# Designing a minibinder against a DUF6378 domain-containing protein

A leucine lies exposed on a helix of the target, a DUF6378 domain-containing protein from Hyphomicrobiales, offering a nonpolar foothold among charged side chains. The binder addressing this site is a helical miniprotein of 90 residues. All structures and binding outcomes described here are computed predictions, not measurements.

Target sequence: MSPEIYCSGCAKKASACDCGDVAVKPVRVTILEEGAGLTNGSRDASYGPPKVNLACSGELKAVFRKHMRRQLSAGELEAIDMVLTKVGRVATSPKPVRDTYVDGATYFAIAGEIALDVS

Starting binder sequence: DEEELAEEAELEFDSAQEQLDYLFGRHMPILAREGGGLLSGSLAIEVAESRADWLEYGESGEMSYAEVLADFHEFLPAVRAQIALRRASQ

Modelled complex:
Amino acid sequence: MSPEIYCSGCAKKASACDCGDVAVKPVRVTILEEGAGLTNGSRDASYGPPKVNLACSGELKAVFRKHMRRQLSAGELEAIDMVLTKVGRVATSPKPVRDTYVDGATYFAIAGEIALDVS
Amino acid sequence: DEEELAEEAELEFDSAQEQLDYLFGRHMPILAREGGGLLSGSLAIEVAESRADWLEYGESGEMSYAEVLADFHEFLPAVRAQIALRRASQ
């Protein structure tokens, strides 16, 4: 048997819906939305809370230093650490945040400027 | 530590701001002294951003007080680890 499609506005089958402009969703989609609203003694494990993750950025910084083959100036290293902080935030954000990507790109450009500005 | 986490879990707060004021006020001066100036620059910025995130998630209801507290106690040793990394890099 094929999955049933239900109206998200009235919970009737799509064929019986009289809501007008309400989008019709597959049953699979409505089950996911229903699960997100349910509690079963604790928070639904499928959607776990967002998480602040300095450990992620710290591990990235440690790996970077492990593989360094030249001594970066303090300024270049600080700029690289900011890039790695922003990369870590990508891993921990519940949704993409534009400024995280803009900031990461900006700090990488700063790092390059410092590194290439040799007298 | 486990004892501090258990004590702090029994506290009741009227807002996310109040909880974060308490946790940062209790723990951050200790980390700053331990850091000997290394809790600065990019690391200080990252700490400030973490607090802002918890405030946003707590106010929105995306994180409960218990979830913020648990995450905060994972954060503390992560800050210490980054201080140690900076110390080793000097």
């Amino acid at each position: 048997m094929s999955p049933e499609i239900y109206c998200s506005g009235c919970a009737k089958k799509a064929s019986a819906c009289d809501c007008g402009d309400v989008a019709v969703k597959p049953v699979r989609v409505t089950i996911l939305e229903e699960g997100a609203g349910l509690t079963n003694g604790s928070r639904d494990a499928s959607y776990g809370p967002p998480k602040v993750n300095l450990a992620c950025s710290g591990e990235l910084k440690a790996v970077f230093r492990k593989h360094m083959r030249r001594q970066l100036s303090a300024g270049e290293l600080e700029a690289i650490d900011m890039v790695l902080t922003k990369v870590g935030r990508v891993a921990t954000s519940p949704k993409p945040v534009r400024d995280t990507y803009v900031d990461g790109a900006t700090y990488f450009a700063i790092a390059g400027e410092i590194a290439l500005d040799v007298s | 530590d486990e004892e501090e986490l258990a004590e702090e879990a029994e506290l009741e707060f009227d807002s996310a701001q109040e909880q974060l004021d308490y946790l940062f006020g209790r723990h951050m001066p200790i980390l700053a002294r331990e850091g000997g100036g290394l809790l600065s620059g990019s690391l200080a910025i990252e700490v400030a951003e973490s607090r802002a995130d918890w405030l946003e998630y707590g106010e929105s209801g995306e994180m409960s007080y218990a979830e913020v507290l648990a995450d905060f106690h994972e954060f503390l040793p992560a800050v210490r680890a980054q201080i140690a990394l900076r110390r080793a890099s000097q």

That leucine is target L54, and the starting binder meets it with E46 from helix 3 and F75, A78 and Q82 from helix 4. Around it, binder E46, E49, D53 and E74 form salt bridges with target K61, K86, R89 and K51, respectively, while binder R86 pairs with target E78. Every mutation is in the binder. Each variant is built on and compared with the running best, initially the starting design.

## 1. E67D+R86L

The E67D+R86L variant's predicted affinity sinks far below that of the running best. In helix 4, E67 rests against target P49, whereas the shorter aspartate finds no lasting partner. Leucine at 86 gives up the salt bridge to target E78 and only grazes target R65 and D81, and the binder shifts. The lost charge pair is a plausible cause, but the two mutations are not tested separately.

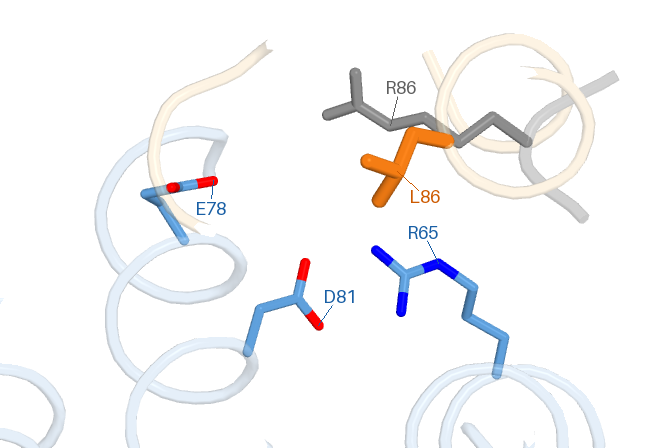
R86L is shown with target R65, E78 and D81, with the old side chain in gray, the new one in orange and target residues in blue. Only one of the repeated predictions is pictured each time, with dashes for its possible hydrogen bonds; the text follows the consensus of the predictions, so the two can differ.

## 2. E46K+E74K

With E46K+E74K, the modelled association with the target seems to deteriorate sharply. Binder E46 had paired with target K61 and hydrogen-bonded to target S57 and T85, while binder E74 had paired with target K51. The variant cannot be placed reliably on the target. Both mutations put positive charge opposite a lysine, so repulsion is a reasonable inference.

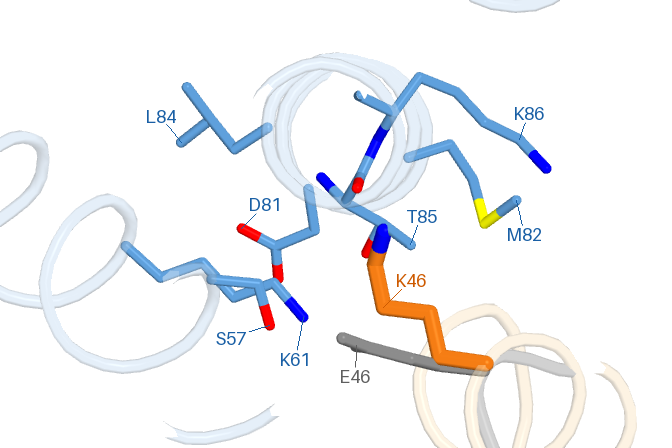
E46K is overlaid on the earlier design's pose, near target S57, K61 and T85.

## 3. E49Y+G61K

What happens to predicted binding with E49Y+G61K is that it goes down steeply. Tyrosine cannot reproduce the salt bridge from E49, in helix 3, to target K86. The loop glycine had brushed target R43, where a lysine would bring like charge. Either change could be responsible, and no dependable bound structure emerges to distinguish them.

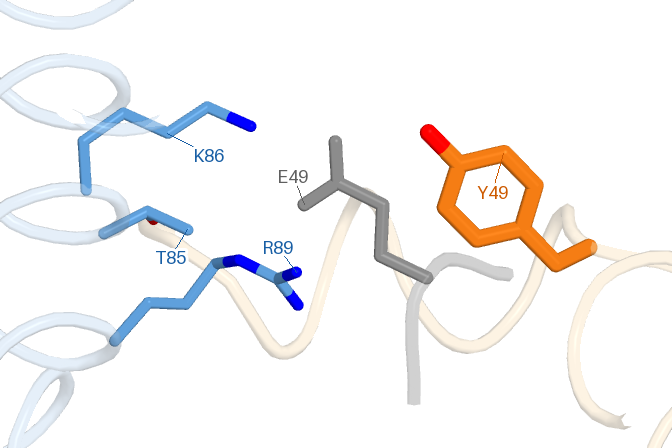
E49Y is overlaid on the earlier design's pose, beside target T85, K86 and R89.

## 4. E67Q

The E67Q variant's computed affinity stays about level with the running best. Glutamine lies against target P49 just as glutamate does. The two side chains have similar length and shape, which suggests that this contact does not need a negative charge. The starting design remains the running best.

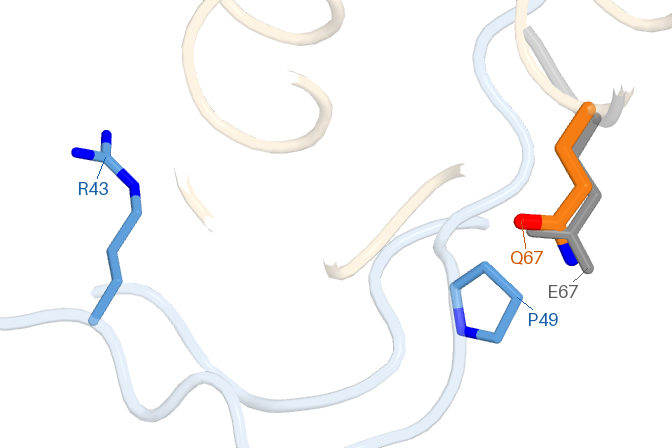
E67Q is shown with target R43 and P49.

## 5. R86K+S89T

With R86K+S89T, the predicted association seems to improve. Near the end of helix 4, lysine preserves the salt bridge to target E78. Threonine keeps serine's hydrogen bond to target R65 and, with its extra methyl group, also presses against that residue.

The binder resettles: E49 gains a salt bridge to target R89, and S50 and W54 replace Y57 and M63 against target P50. The benefit may be local or may come from this rearrangement, and neither mutation can be credited alone. Both are carried forward.

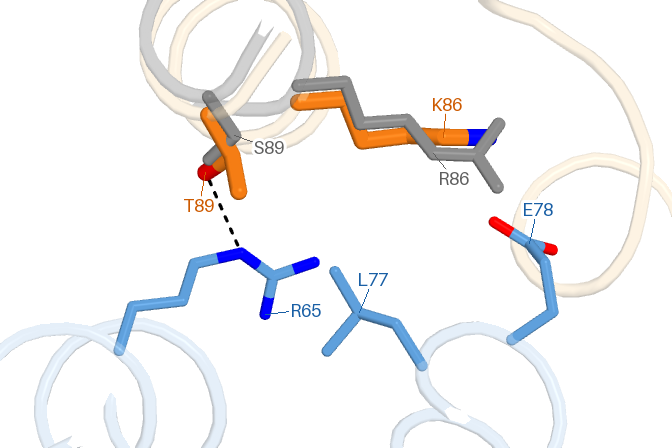
S89T and R86K are shown with target R65, L77 and E78.

## 6. E56G+K86D

Predicted binding with E56G+K86D goes down a long way. Position 56, in helix 3, only skims the target around R43 before and after, although glycine may weaken the helix. Aspartate at 86 abandons target E78 for a salt bridge with target R65, but sits close to the like charge of target D81. Binder S42 also loses a hydrogen bond to target E78. The new charge pair apparently fails to offset these combined costs.

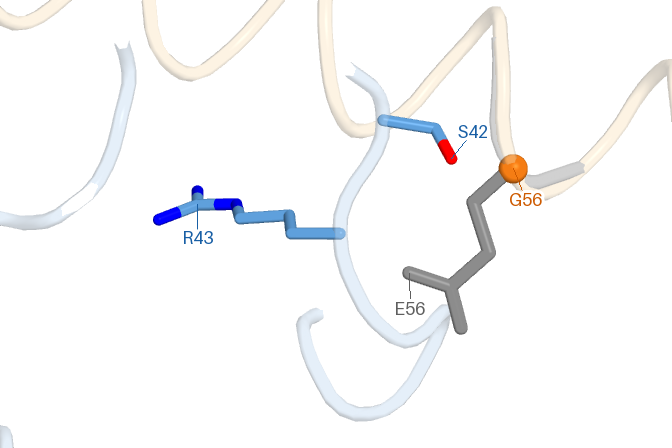
E56G is shown near target S42 and R43, with the old binder superimposed on the new pose.

## 7. L85V

The L85V variant's affinity is expected to stay level with the running best. The smaller valine, in helix 4, still touches target K61, A62 and R65, and binder Q82 gains packing against target L54. Either aliphatic side chain seems able to cover this patch. The running best keeps L85.

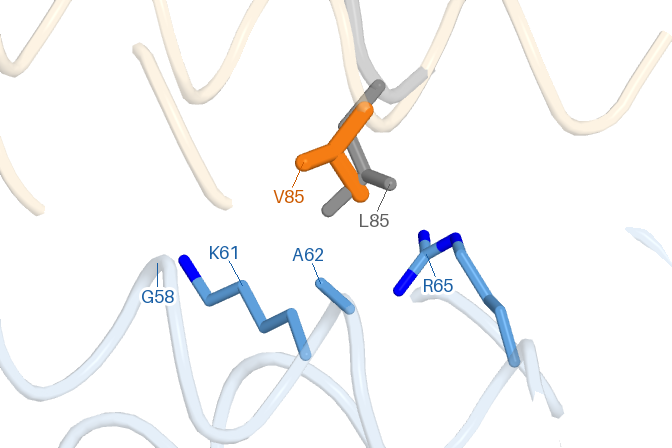
L85V is shown with target G58, K61, A62 and R65.

## 8. S42Y+D71Q

With S42Y+D71Q, the computed association seems to deteriorate. In helix 3, S42 hydrogen-bonds to target E78, whereas the bulkier tyrosine bonds to target K61 and D81. In helix 4, glutamine moves position 71's hydrogen bond from the backbone of target K51 to that of P50. The binder shifts, and its I45 leaves target M82. The new bonds may come at the expense of the overall fit, though which mutation is responsible is unclear.

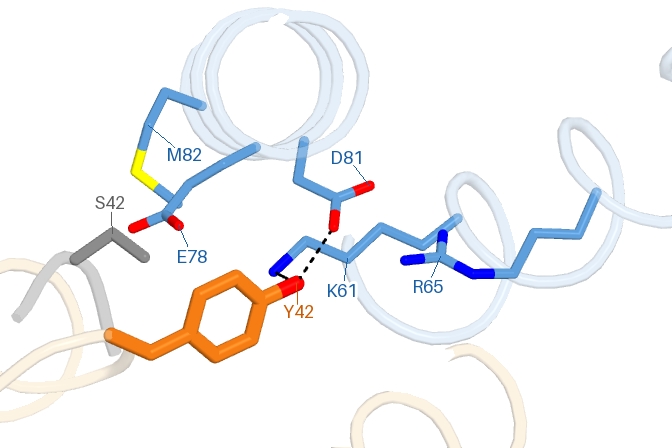
S42Y is shown with target K61, E78, D81 and M82, with the old binder superimposed on the new pose.

## 9. A78L

What happens to modelled binding with A78L is that it goes up. In the running best, this helix 4 alanine reaches only target L54. Leucine spans target K51, L54 and A55, and as the binder adjusts, its Q82 also settles against L54. The larger hydrophobic side chain probably buries surface that a methyl group leaves uncovered. A78L is carried forward alongside R86K+S89T.

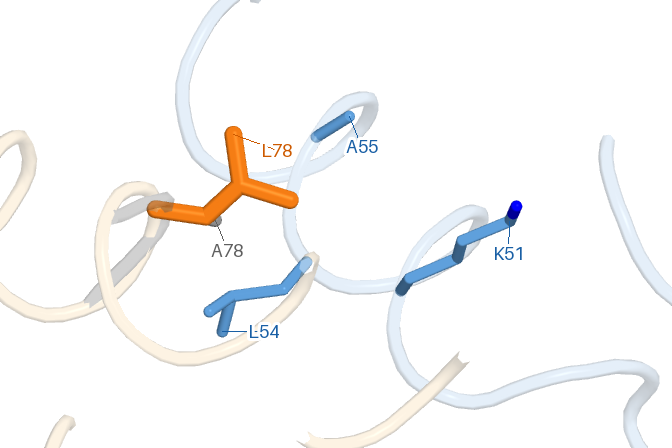
A78L is shown with target K51, L54 and A55, with the old binder superimposed on the new pose.

## 10. F75V

The F75V variant's predicted affinity roughly matches that of the running best. Valine, in helix 4, retains phenylalanine's contacts with target P50 and L54 and adds K51, while binder V79 and Q82 lose their packing against L54. Gains and losses may cancel, and an aromatic ring appears dispensable here. The mutation is not kept.

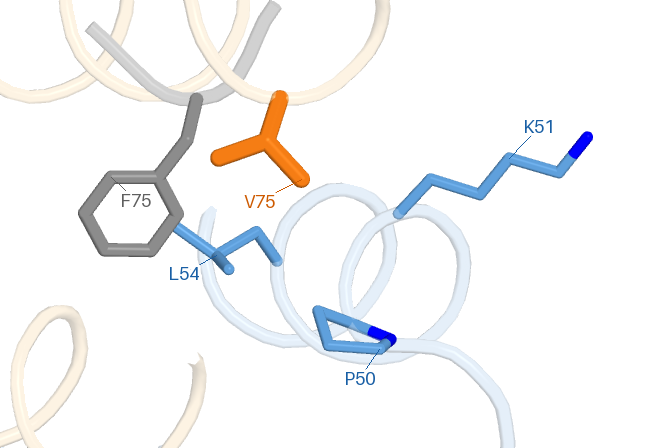
F75V is shown with target P50, K51 and L54.

## 11. L78Q

With L78Q, the modelled association seems to deteriorate greatly. Glutamine still touches target L54 and A55, exchanges K51 for N53, and even hydrogen-bonds to the L54 backbone. However, the binder moves, and its E49 loses the salt bridge to target R89. A polar amide probably suits this nonpolar patch less well than leucine does, despite the added bond.

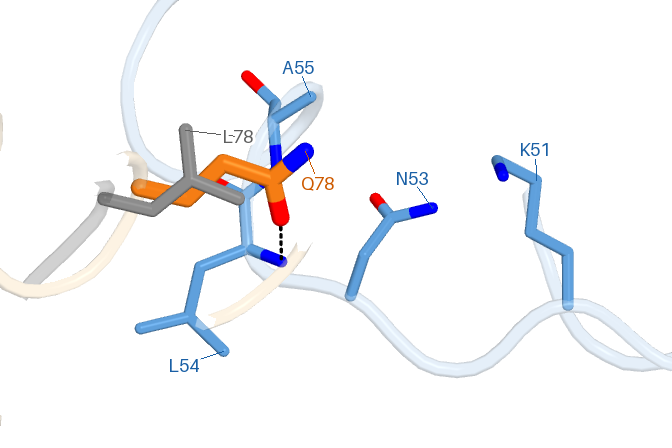
L78Q is shown with target K51, N53, L54 and A55.

## 12. R51Q+D71W

Computed binding with R51Q+D71W goes down. Binder position 51, in helix 3, has no persistent target contact in either form. Tryptophan at 71 leans on target V52 and forfeits aspartate's hydrogen bond to the backbone of target K51. In the shifted complex, binder Y57 also loses its bond to the backbone of target Y47. These losses offer an explanation, although an indirect effect of R51Q remains possible.

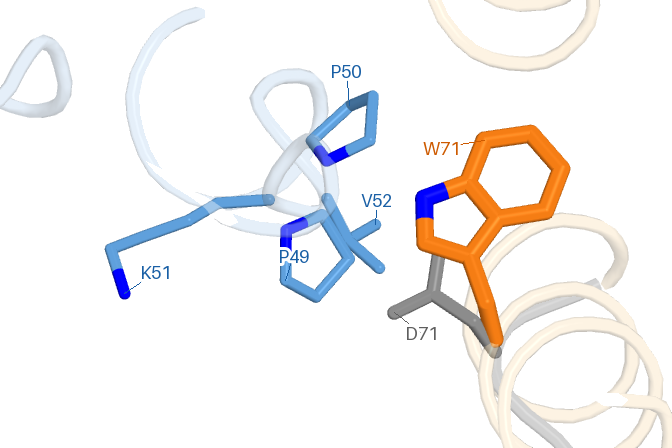
D71W is shown with target P49, P50, K51 and V52.

## 13. M28F

The M28F variant's expected affinity stays about level with the running best. Position 28 belongs to helix 2, and neither methionine nor phenylalanine engages the target consistently. The interface therefore seems indifferent to the exchange, and M28 is retained.

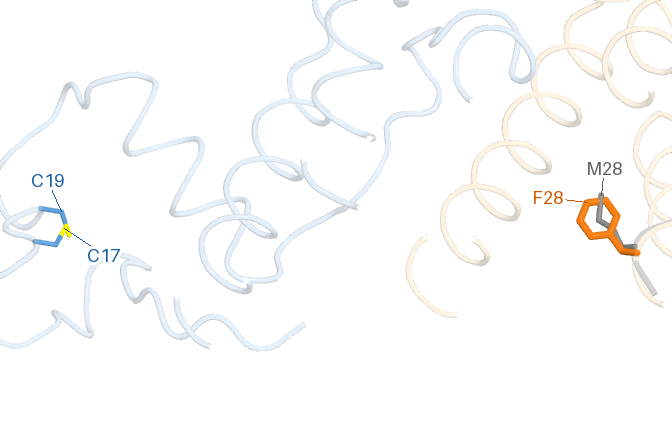
M28F is shown with target C17 and C19.

## 14. E46I

With E46I, the predicted association seems to deteriorate severely. Isoleucine keeps only the packing against target T85. It loses the salt bridge to target K61, the hydrogen bonds to S57 and T85, and the contact with L54. Because this mutation stands alone and adds no charge, it suggests that glutamate's polar network is valuable in itself.

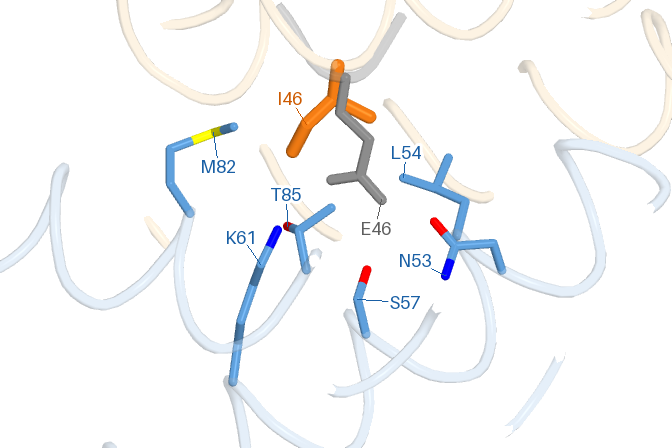
E46I is shown with target L54, S57, K61 and T85.

## 15. Y22V+K86V

What happens to computed binding with Y22V+K86V is that it falls a long way. Position 22, in helix 2, holds no stable contact with the target before or after, though it could affect the binder's fold. Valine at 86 cannot pair with target E78 and merely brushes R65 and D81. Binder D53 also loses its salt bridge to target R89. The result again fits a need for positive charge at binder position 86, without isolating it.

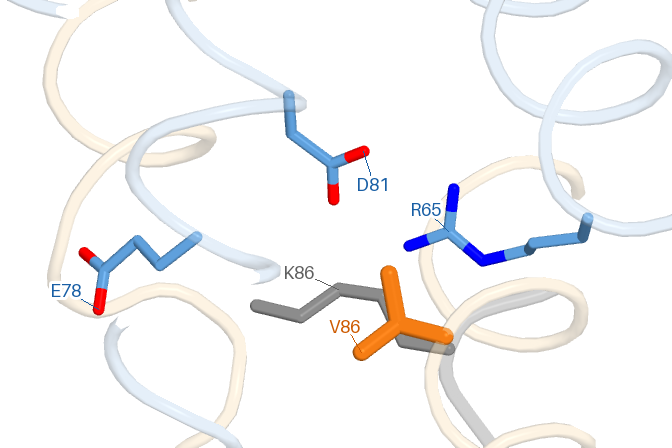
K86V is shown with target R65, E78 and D81.

## 16. E46R+K86P

The E46R+K86P variant's predicted affinity sinks far below the running best. Arginine puts positive charge where glutamate had paired with target K61. Proline removes the partner of target E78 and may distort the end of helix 4. No trustworthy bound arrangement is found, so these explanations rest on the former contacts and general chemistry.

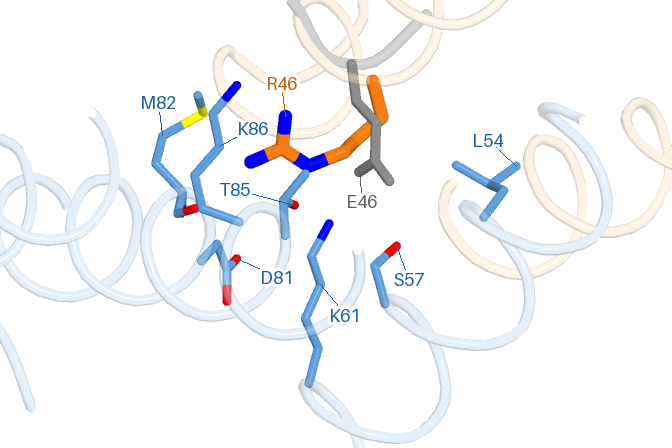
E46R is overlaid on the earlier design's pose, near target L54, S57, K61 and T85.

## The final design

The best design overall is the variant from step 9, which carries A78L+R86K+S89T. It is predicted to bind far better than the starting design, and its interface is modelled with confidence.

Final binder sequence: DEEELAEEAELEFDSAQEQLDYLFGRHMPILAREGGGLLSGSLAIEVAESRADWLEYGESGEMSYAEVLADFHEFLPLVRAQIALKRATQ

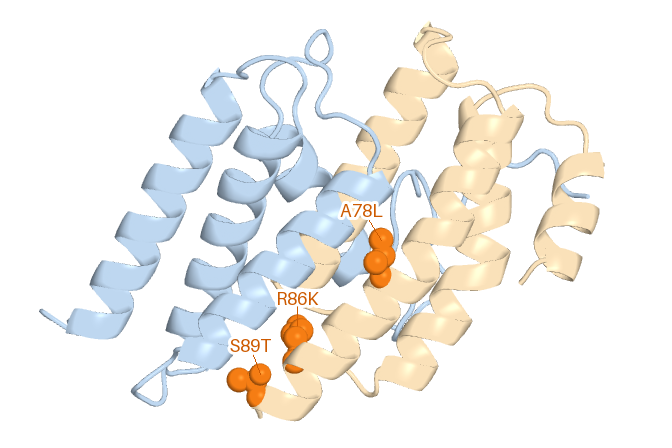
The final complex is shown with the target in pale blue, the binder in pale orange and the side chains changed by A78L+R86K+S89T as orange spheres.

## What this target wants from a binder

Along helix 3, the predictions favor acidic side chains facing the target's basic residues. The clearest case is binder E46, which links target K61, S57 and T85. Binder E49 pairs with target K86 and R89, and D53 with R89, although neither is tested alone.

Along helix 4, they favor a hydrophobic side chain such as leucine at 78, covering target K51, L54 and A55. They also favor a basic residue at 86 opposite target E78, with lysine doing well in combination with a threonine at 89 against target R65. Valine is tolerated at binder positions 75 and 85, as is glutamine at 67, without a predicted gain.

The predictions argue against isoleucine or a positive charge at binder position 46, and against glutamine at 78. On the less direct evidence of paired mutations, they also discourage removing the positive charge at 86 or enlarging the small hydrogen-bonding residues S42 and D71.